Biochemist: A loop serine in our target, the arsenate resistance operon repressor from Bacillota, is modelled hydrogen-bonding to both a glutamate and a lysine of a nanobody.

The target sequence is: MKMNTIEIYDSKLTDVRAGCGGNSEVMRIATIIKALVAEGKNIHRYGLIENPEMFTVNKIVDEALKNESALAFPITVVDGEIKRNGTYPSNLELATWLGMTQEELVVLLMKAKMSSRSFCGGDCC

The starting nanobody is: QLQLVESGGGLVQAGGSMRLSCAASRNIWFYEVGWHRQAPGKQRELVAKIIVLRIDYADSVKGRFTISRDNTKNTVYLQMNSLKVEDTAVYYCAAIDIDTGDQYWGQGTQVTVSS

Backbone model:
């Protein structure tokens, strides 16, 4: 039985401008991808700075950048189709596309110690 | 705020060359920077853009125009060769912050190509 493949195409993987203004959505997506990969899920994230070739060999992504410029980022591709662009998918959307139950997602989030407030506590916001 | 100031426009004969400059008020490495143009009575159109190492051109200017970036001067250039009368337009520099999506525009510089 085939599992879905999720690819997320970003402008960059590392937020080199990070500080008090860091992007909590970038932190969330990086954290859940790490957890999903540890569970053997087929999910990958590419940065234009780190992986420039990936943005030309995937024709649907290449065309999105030509047409929408940097406003296309982030681009989420599920089994060769763009499912989100301009924003990241939710944790539930990712789990759904990967064939996970809501119960499996809750267990994953608990193991990863994820919460809606964990990335922007009182330190930077 | 990112400020963009265009320069280098003017009058040029068909077949001639001209270089436009877009000076930014800060480092532009993490911006997509591009040139757009608007001829009288027409919609503004993308001419060329650069983001990191990726460069895209409008089909109408491929092989004639070259975009480049000098990060030490916070400046993006548009070298325009083999100019045609239909290249006559106001040329605008624009930037998009790749982290926030915020857009910034210069005031524009007139390019007039005479036959």
């Amino acid at each position: 039985m085939k599992m879905n493949t999720i690819e997320i195409y970003d402008s960059k993987l590392t937020d080199v401008r990070a500080g008090c203004g860091g992007n909590s959505e970038v932190m969330r997506i990086a954290t859940i991808i790490k957890a999903l990969v540890a569970e053997g899920k087929n999910i990958h994230r590419y940065g234009l700075i780190e992986n420039p070739e990936m943005f030309t060999v995937n024709k649907i992504v290449d065309e999105a950048l030509k047409n929408e410029s940097a406003l296309a980022f982030p681009i989420t591709v599920v089994d060769g189709e763009i499912k989100r662009n301009g924003t990241y998918p939710s944790n539930l959307e990712l789990a759904t596309w990967l064939g996970m139950t809501q119960e499996e997602l809750v267990v994953l989030l608990m193991k990863a110690k994820m919460s809606s407030r964990s990335f922007c506590g009182g330190d930077c916001c | 705020q990112l400020q963009l100031v265009e320069s280098g426009g003017g009058l040029v004969q068909a077949g001639g060359s001209m270089r436009l400059s877009c000076a930014a008020s800060r480092n532009i490495w993490f911006y997509e920077v591009g040139w757009h143009r608007q001829a009288p009575g027409k919609q503004r159109e993308l001419v060329a853009k650069i983001i990191v190492l990726r460069i895209d051109y409008a089909d109408s200017v491929k092989g004639r125009f070259t975009i480049s970036r000098d990060n030490t001067k916070n400046t993006v250039y548009l070298q325009m060769n083999s100019l045609k009368v239909e290249d006559t337009a106001v040329y605008y520099c624009a930037a998009i912050d790749i982290d926030t999506g915020d857009q910034y525009w210069g005031q524009g510089t007139q390019v007039t190509v005479s036959s």

Structural biologist: Every structure and binding effect here is computed rather than measured. Numbering runs sequentially along each chain, with no antibody scheme. Each candidate adds one mutation to the baseline, the best nanobody so far.

Biochemist: Does p.Gly101His, in CDR3, strengthen or weaken the complex?

Structural biologist: It is predicted to strengthen it, and becomes the baseline. Glycine only grazes target Leu71, whereas histidine rests against it and hydrogen-bonds to the target backbone at Ala70 and Phe73. Those bonds probably help, though the pose also shifts.

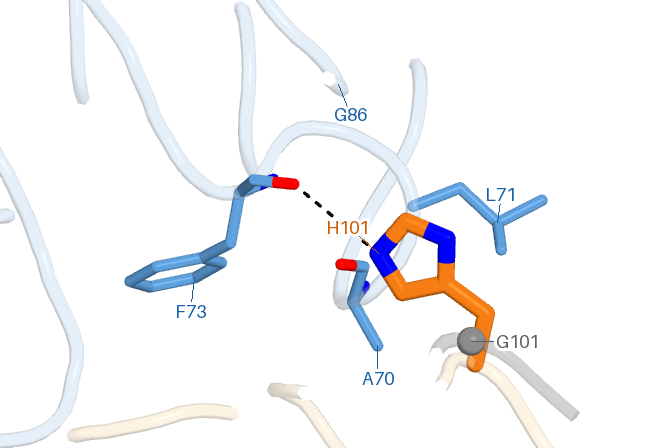
The p.Gly101His site, with the old residue gray, the new one orange, and target Ala70, Leu71, Phe73 and Gly86 blue. Here and below, any dashes link polar atoms that lie close in one sampled model; the text counts only contacts that most of the models share.

Biochemist: And p.Asp56Glu in CDR2: keep or toss?

Structural biologist: Toss; predicted binding worsens. Aspartate hardly reaches target Lys66. The longer glutamate lies against it but also approaches target Asp62, so repulsion between the acids may outweigh the added contact.

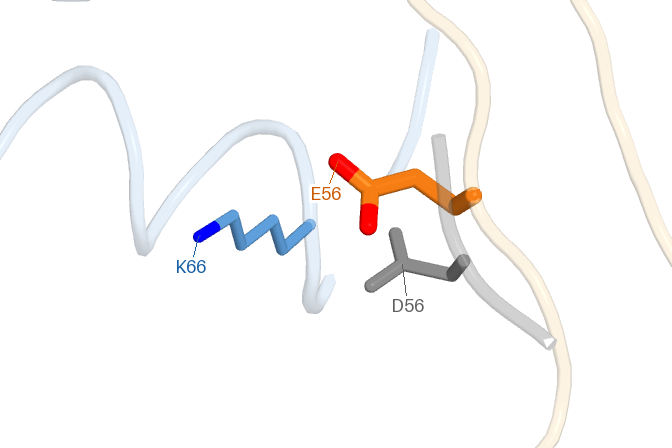
Mutation p.Asp56Glu beside target Lys66.

Biochemist: What's p.Asp97Ile, in CDR3, likely to do to binding?

Structural biologist: Likely diminish it greatly. No reliable pose emerges, and the baseline aspartate only brushes target Ala70, which explains little. It does form a salt bridge with target Arg17 in the starting model, so its charge may matter.

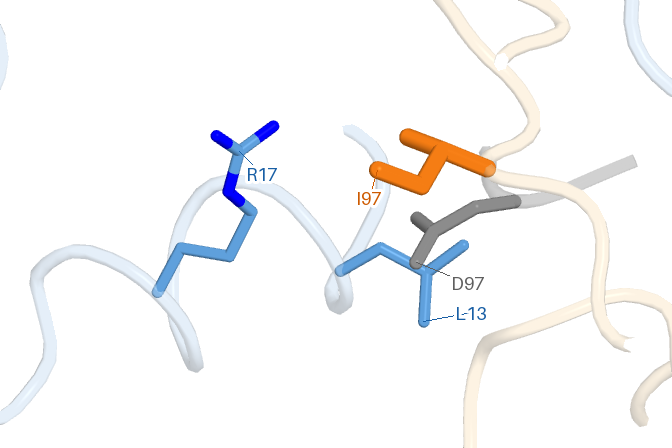
Mutation p.Asp97Ile with target Leu13 and Arg17.

Biochemist: Is the CDR2 candidate p.Ile51Tyr an improvement over the baseline?

Structural biologist: No, a predicted step backward. Isoleucine nestles against target Leu65, Ser69, Ala70 and Phe73. Tyrosine instead meets target Ser11 and Leu48 in a shifted pose, suggesting that the ring is too bulky for the original spot.

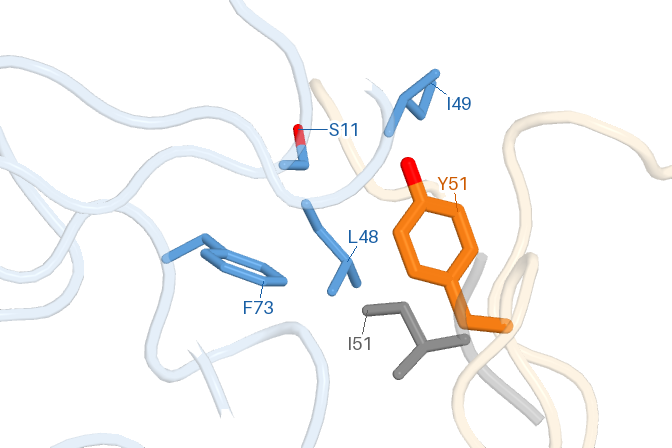
Mutation p.Ile51Tyr with target Ser11, Leu48, Ile49 and Phe73, the old binder overlaid on the new pose.

Biochemist: Does p.Phe30Tyr, in CDR1, strengthen or weaken the complex?

Structural biologist: It strengthens the modelled complex and is carried forward. The ring keeps target Lys12 and Ile49 while trading Ser11 and Leu48 for Val16 and Arg17. A hydroxyl may suit this partly charged patch. Binder Lys49 also gains bonds to the target backbone while binder Ile51 loses contacts, so the benefit may not be purely local.

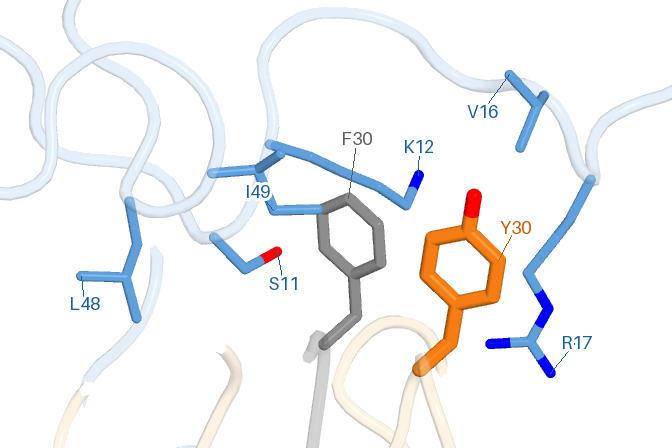
Mutation p.Phe30Tyr among target Lys12, Val16, Arg17 and Ile49.

Biochemist: The reversion p.His101Gly: keep or toss?

Structural biologist: Toss; computed binding worsens. The bonds to the backbone of target Ala70 and Phe73 vanish, and little contact with Leu71 remains. This supports a contribution from the histidine side chain itself.

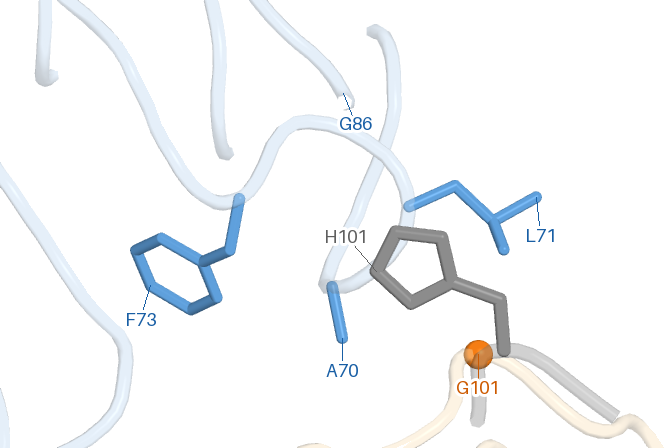
Mutation p.His101Gly with target Ala70, Leu71 and Phe73.

Biochemist: What's p.Asp99Gln, in CDR3, likely to do?

Structural biologist: Likely diminish binding. Aspartate forms salt bridges with target Lys12 and Arg17. Neutral glutamine touches target Val16 and hydrogen-bonds to the backbone there and at Thr14, apparently a poor exchange for the charge pairing.

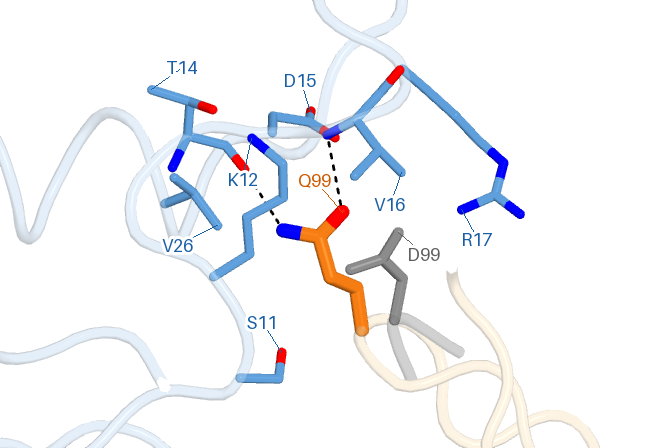
Mutation p.Asp99Gln near target Lys12, Thr14, Val16 and Arg17.

Biochemist: Is p.Glu32His, in CDR1, an improvement?

Structural biologist: No, a large step backward in the prediction. Glutamate hydrogen-bonds to that loop serine, target Ser69, and to the backbone of Ala70. Histidine yields no trustworthy pose, so I can only infer that it cannot replace the carboxylate as an acceptor.

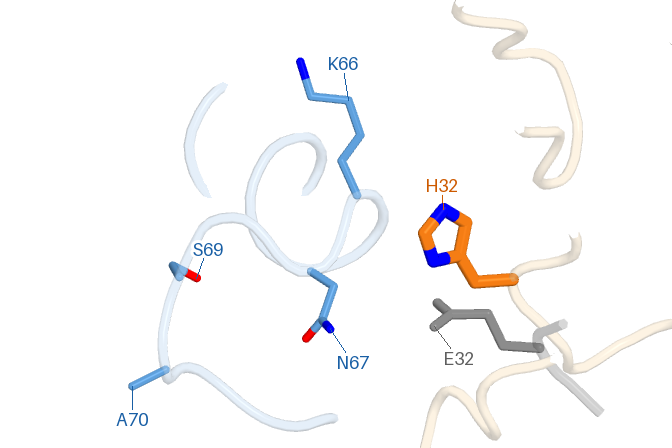
Mutation p.Glu32His with target Lys66, Asn67, Ser69 and Ala70.

Biochemist: Does p.Trp29Tyr, also in CDR1, strengthen or weaken the complex?

Structural biologist: It is expected to strengthen it, and joins the baseline. Both rings merely skim target Ile49, and binder Val52 loses its contact with target Leu48. The contacts don't explain this gain.

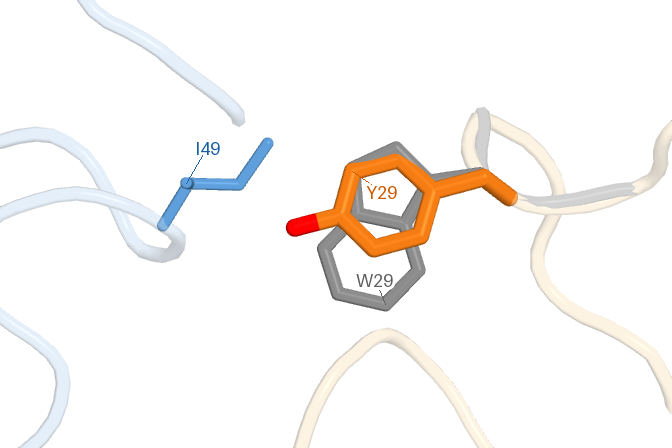
Mutation p.Trp29Tyr beside target Ile49.

Biochemist: Keep or toss p.Lys49Tyr, in CDR2?

Structural biologist: Toss; modelled binding worsens. Lysine hydrogen-bonds to target Ser69 and the backbone of Leu65 and Lys66. Tyrosine still touches Ser69 but retains only the Leu65 bond. One hydroxyl probably cannot serve as many acceptors as lysine's ammonium group.

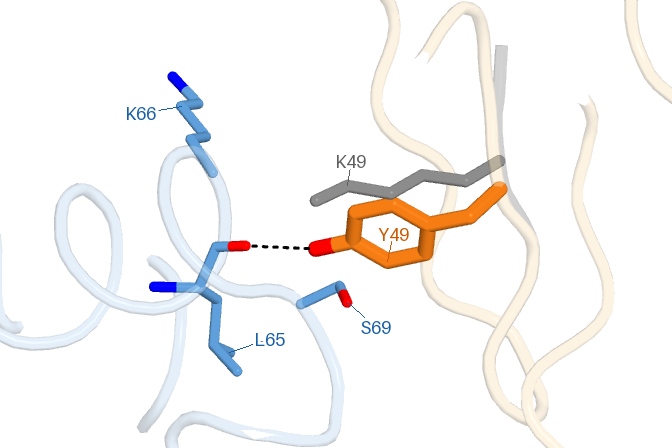
Mutation p.Lys49Tyr with target Leu65, Lys66 and Ser69.

Biochemist: What's p.Arg54Phe, in the same loop, likely to do?

Structural biologist: Likely diminish binding sharply. Arginine lies along target Leu65 and holds Asp62 through a salt bridge and a backbone hydrogen bond. Phenylalanine sits against both residues and target Lys66, but makes neither polar link. Covering this helix seems insufficient.

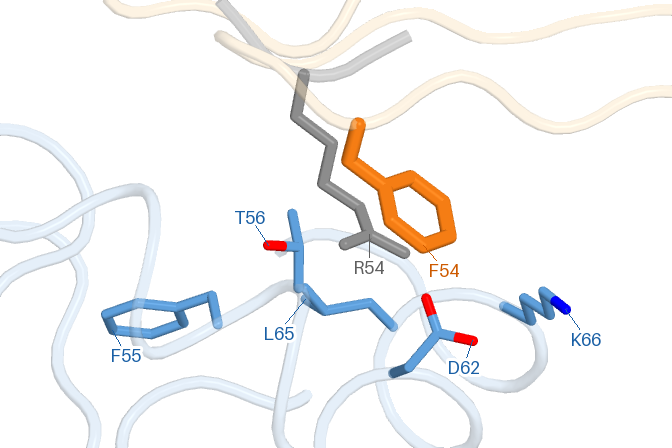
Mutation p.Arg54Phe near target Asp62, Leu65 and Lys66.

Biochemist: Is p.Lys49Met an improvement over the baseline?

Structural biologist: No, it is predicted to be far worse. Methionine has a similar shape but loses lysine's hydrogen bonds and scarcely meets target Leu65 and Ser69. As with tyrosine, the missing charged tip looks responsible.

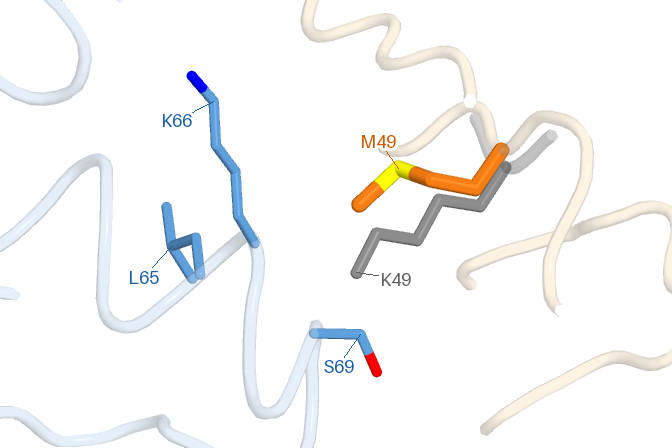
Mutation p.Lys49Met with target Leu65, Lys66 and Ser69.

Biochemist: Does p.Arg54Asn strengthen or weaken the complex?

Structural biologist: It greatly weakens the modelled complex. Asparagine hydrogen-bonds to target Asp62 and the backbone of Phe55, and still touches Leu65. However, the salt bridge goes, and binder Tyr30 loses much of its packing. Together with phenylalanine, this suggests a need for arginine's charge and reach.

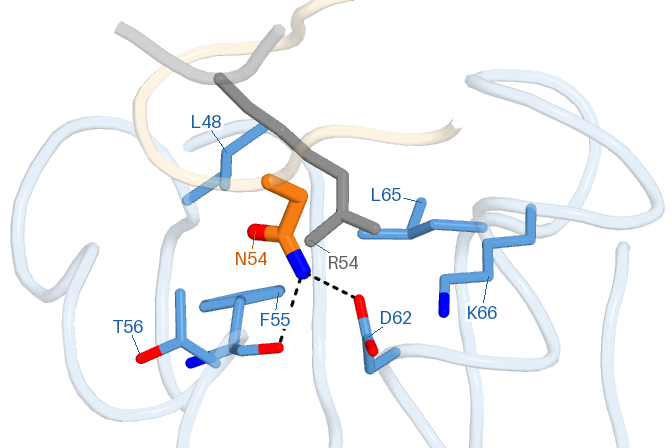
Mutation p.Arg54Asn among target Phe55, Asp62 and Leu65.

Biochemist: And p.Asp99Tyr: keep or toss?

Structural biologist: Toss; predicted binding is much worse. Tyrosine gives up the salt bridges to target Lys12 and Arg17, settling against Asp15, Asn23 and Val26 with a hydrogen bond to Asn23. Again, new neutral contacts don't appear to replace the negative charge.

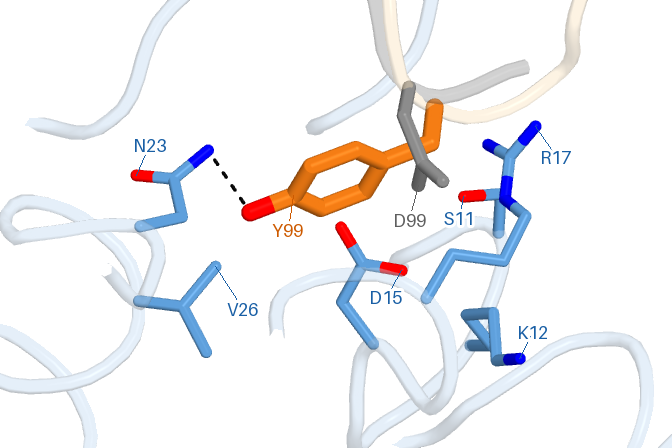
Mutation p.Asp99Tyr with target Lys12, Asp15, Arg17, Asn23 and Val26.

Biochemist: What's p.Tyr29Ile likely to do?

Structural biologist: Likely diminish binding. Tyrosine's faint touch on target Ile49 gives way to no stable contact, and binder Tyr30 loses target Arg17. A ring might help position CDR1, but the contacts offer little evidence.

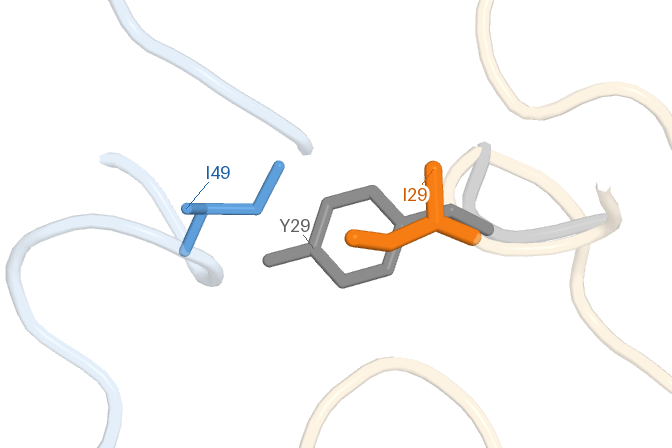
Mutation p.Tyr29Ile with target Ile49.

Biochemist: Is the p.Glu32Met candidate an improvement?

Structural biologist: No, a major predicted step backward. As with histidine, the nanobody cannot be placed with confidence. Methionine offers length without a carboxylate, so it presumably forfeits the hydrogen bonds to target Ser69 and Ala70.

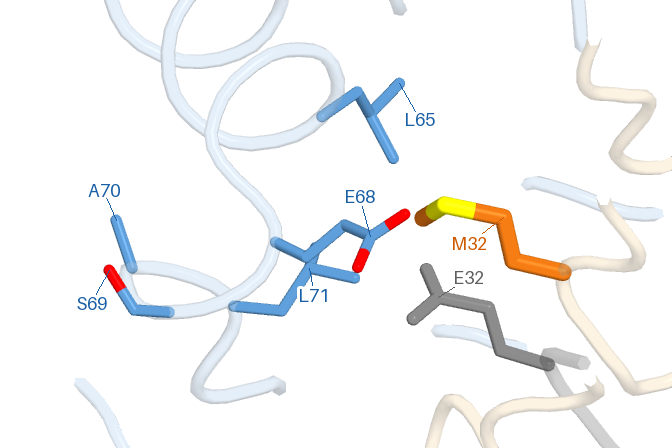
Mutation p.Glu32Met with target Leu65, Glu68, Ser69 and Ala70.

Biochemist: Does p.Ile98Leu, in CDR3, strengthen or weaken the complex?

Structural biologist: Neither; predicted binding is about the same, so the baseline stays. Isoleucine contacts target Ser11 and Lys12, while leucine keeps only Ser11. This small change of shape seems tolerated.

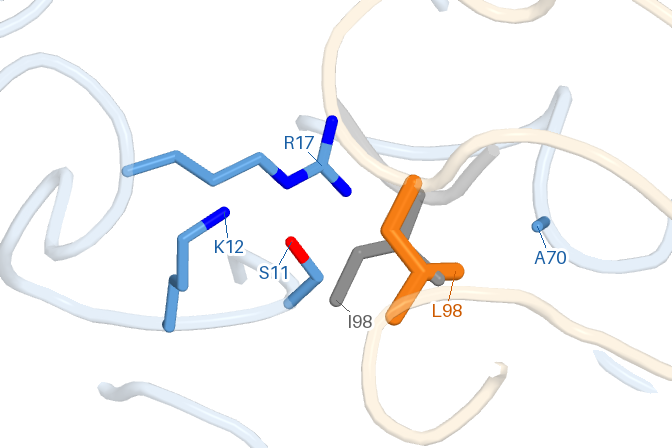
Mutation p.Ile98Leu near target Ser11, Lys12, Arg17 and Ala70.

Biochemist: Which design comes out best overall?

Structural biologist: The one carrying p.Trp29Tyr, p.Phe30Tyr and p.Gly101His. It is predicted to bind far better than the start, with a confidently modelled interface.

Its sequence is: QLQLVESGGGLVQAGGSMRLSCAASRNIYYYEVGWHRQAPGKQRELVAKIIVLRIDYADSVKGRFTISRDNTKNTVYLQMNSLKVEDTAVYYCAAIDIDTHDQYWGQGTQVTVSS

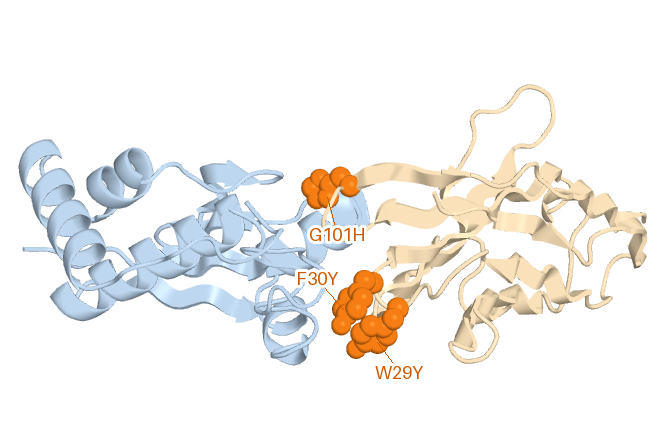
The whole final complex, with the target pale blue, the binder pale orange and side chains that differ from the start as orange spheres.

Biochemist: So what does this target want from a binder?

Structural biologist: The predictions favor complementary charges: binder Arg54 against target Asp62, and binder Asp97 and Asp99 against the target's basic loop, where both pair with Arg17 and Asp99 also reaches Lys12. They also favor hydrogen bonds from binder Glu32, Lys49 and His101 to the target stretch from Leu65 to Phe73, particularly its backbone and Ser69.

Around those polar anchors, the binder fares best with tyrosine at 30 against a mixed greasy and basic patch, isoleucine rather than tyrosine at 51, and either isoleucine or leucine at 98. Tyrosine is preferred at 29, for unclear reasons.

The predictions argue against lengthening the acid at binder position 56 toward target Asp62, or leaving glycine at 101. Above all, they disfavor removing the binder's charges at 32, 49, 54, 97 and 99: every replacement tried there fares worse, even those that make new contacts.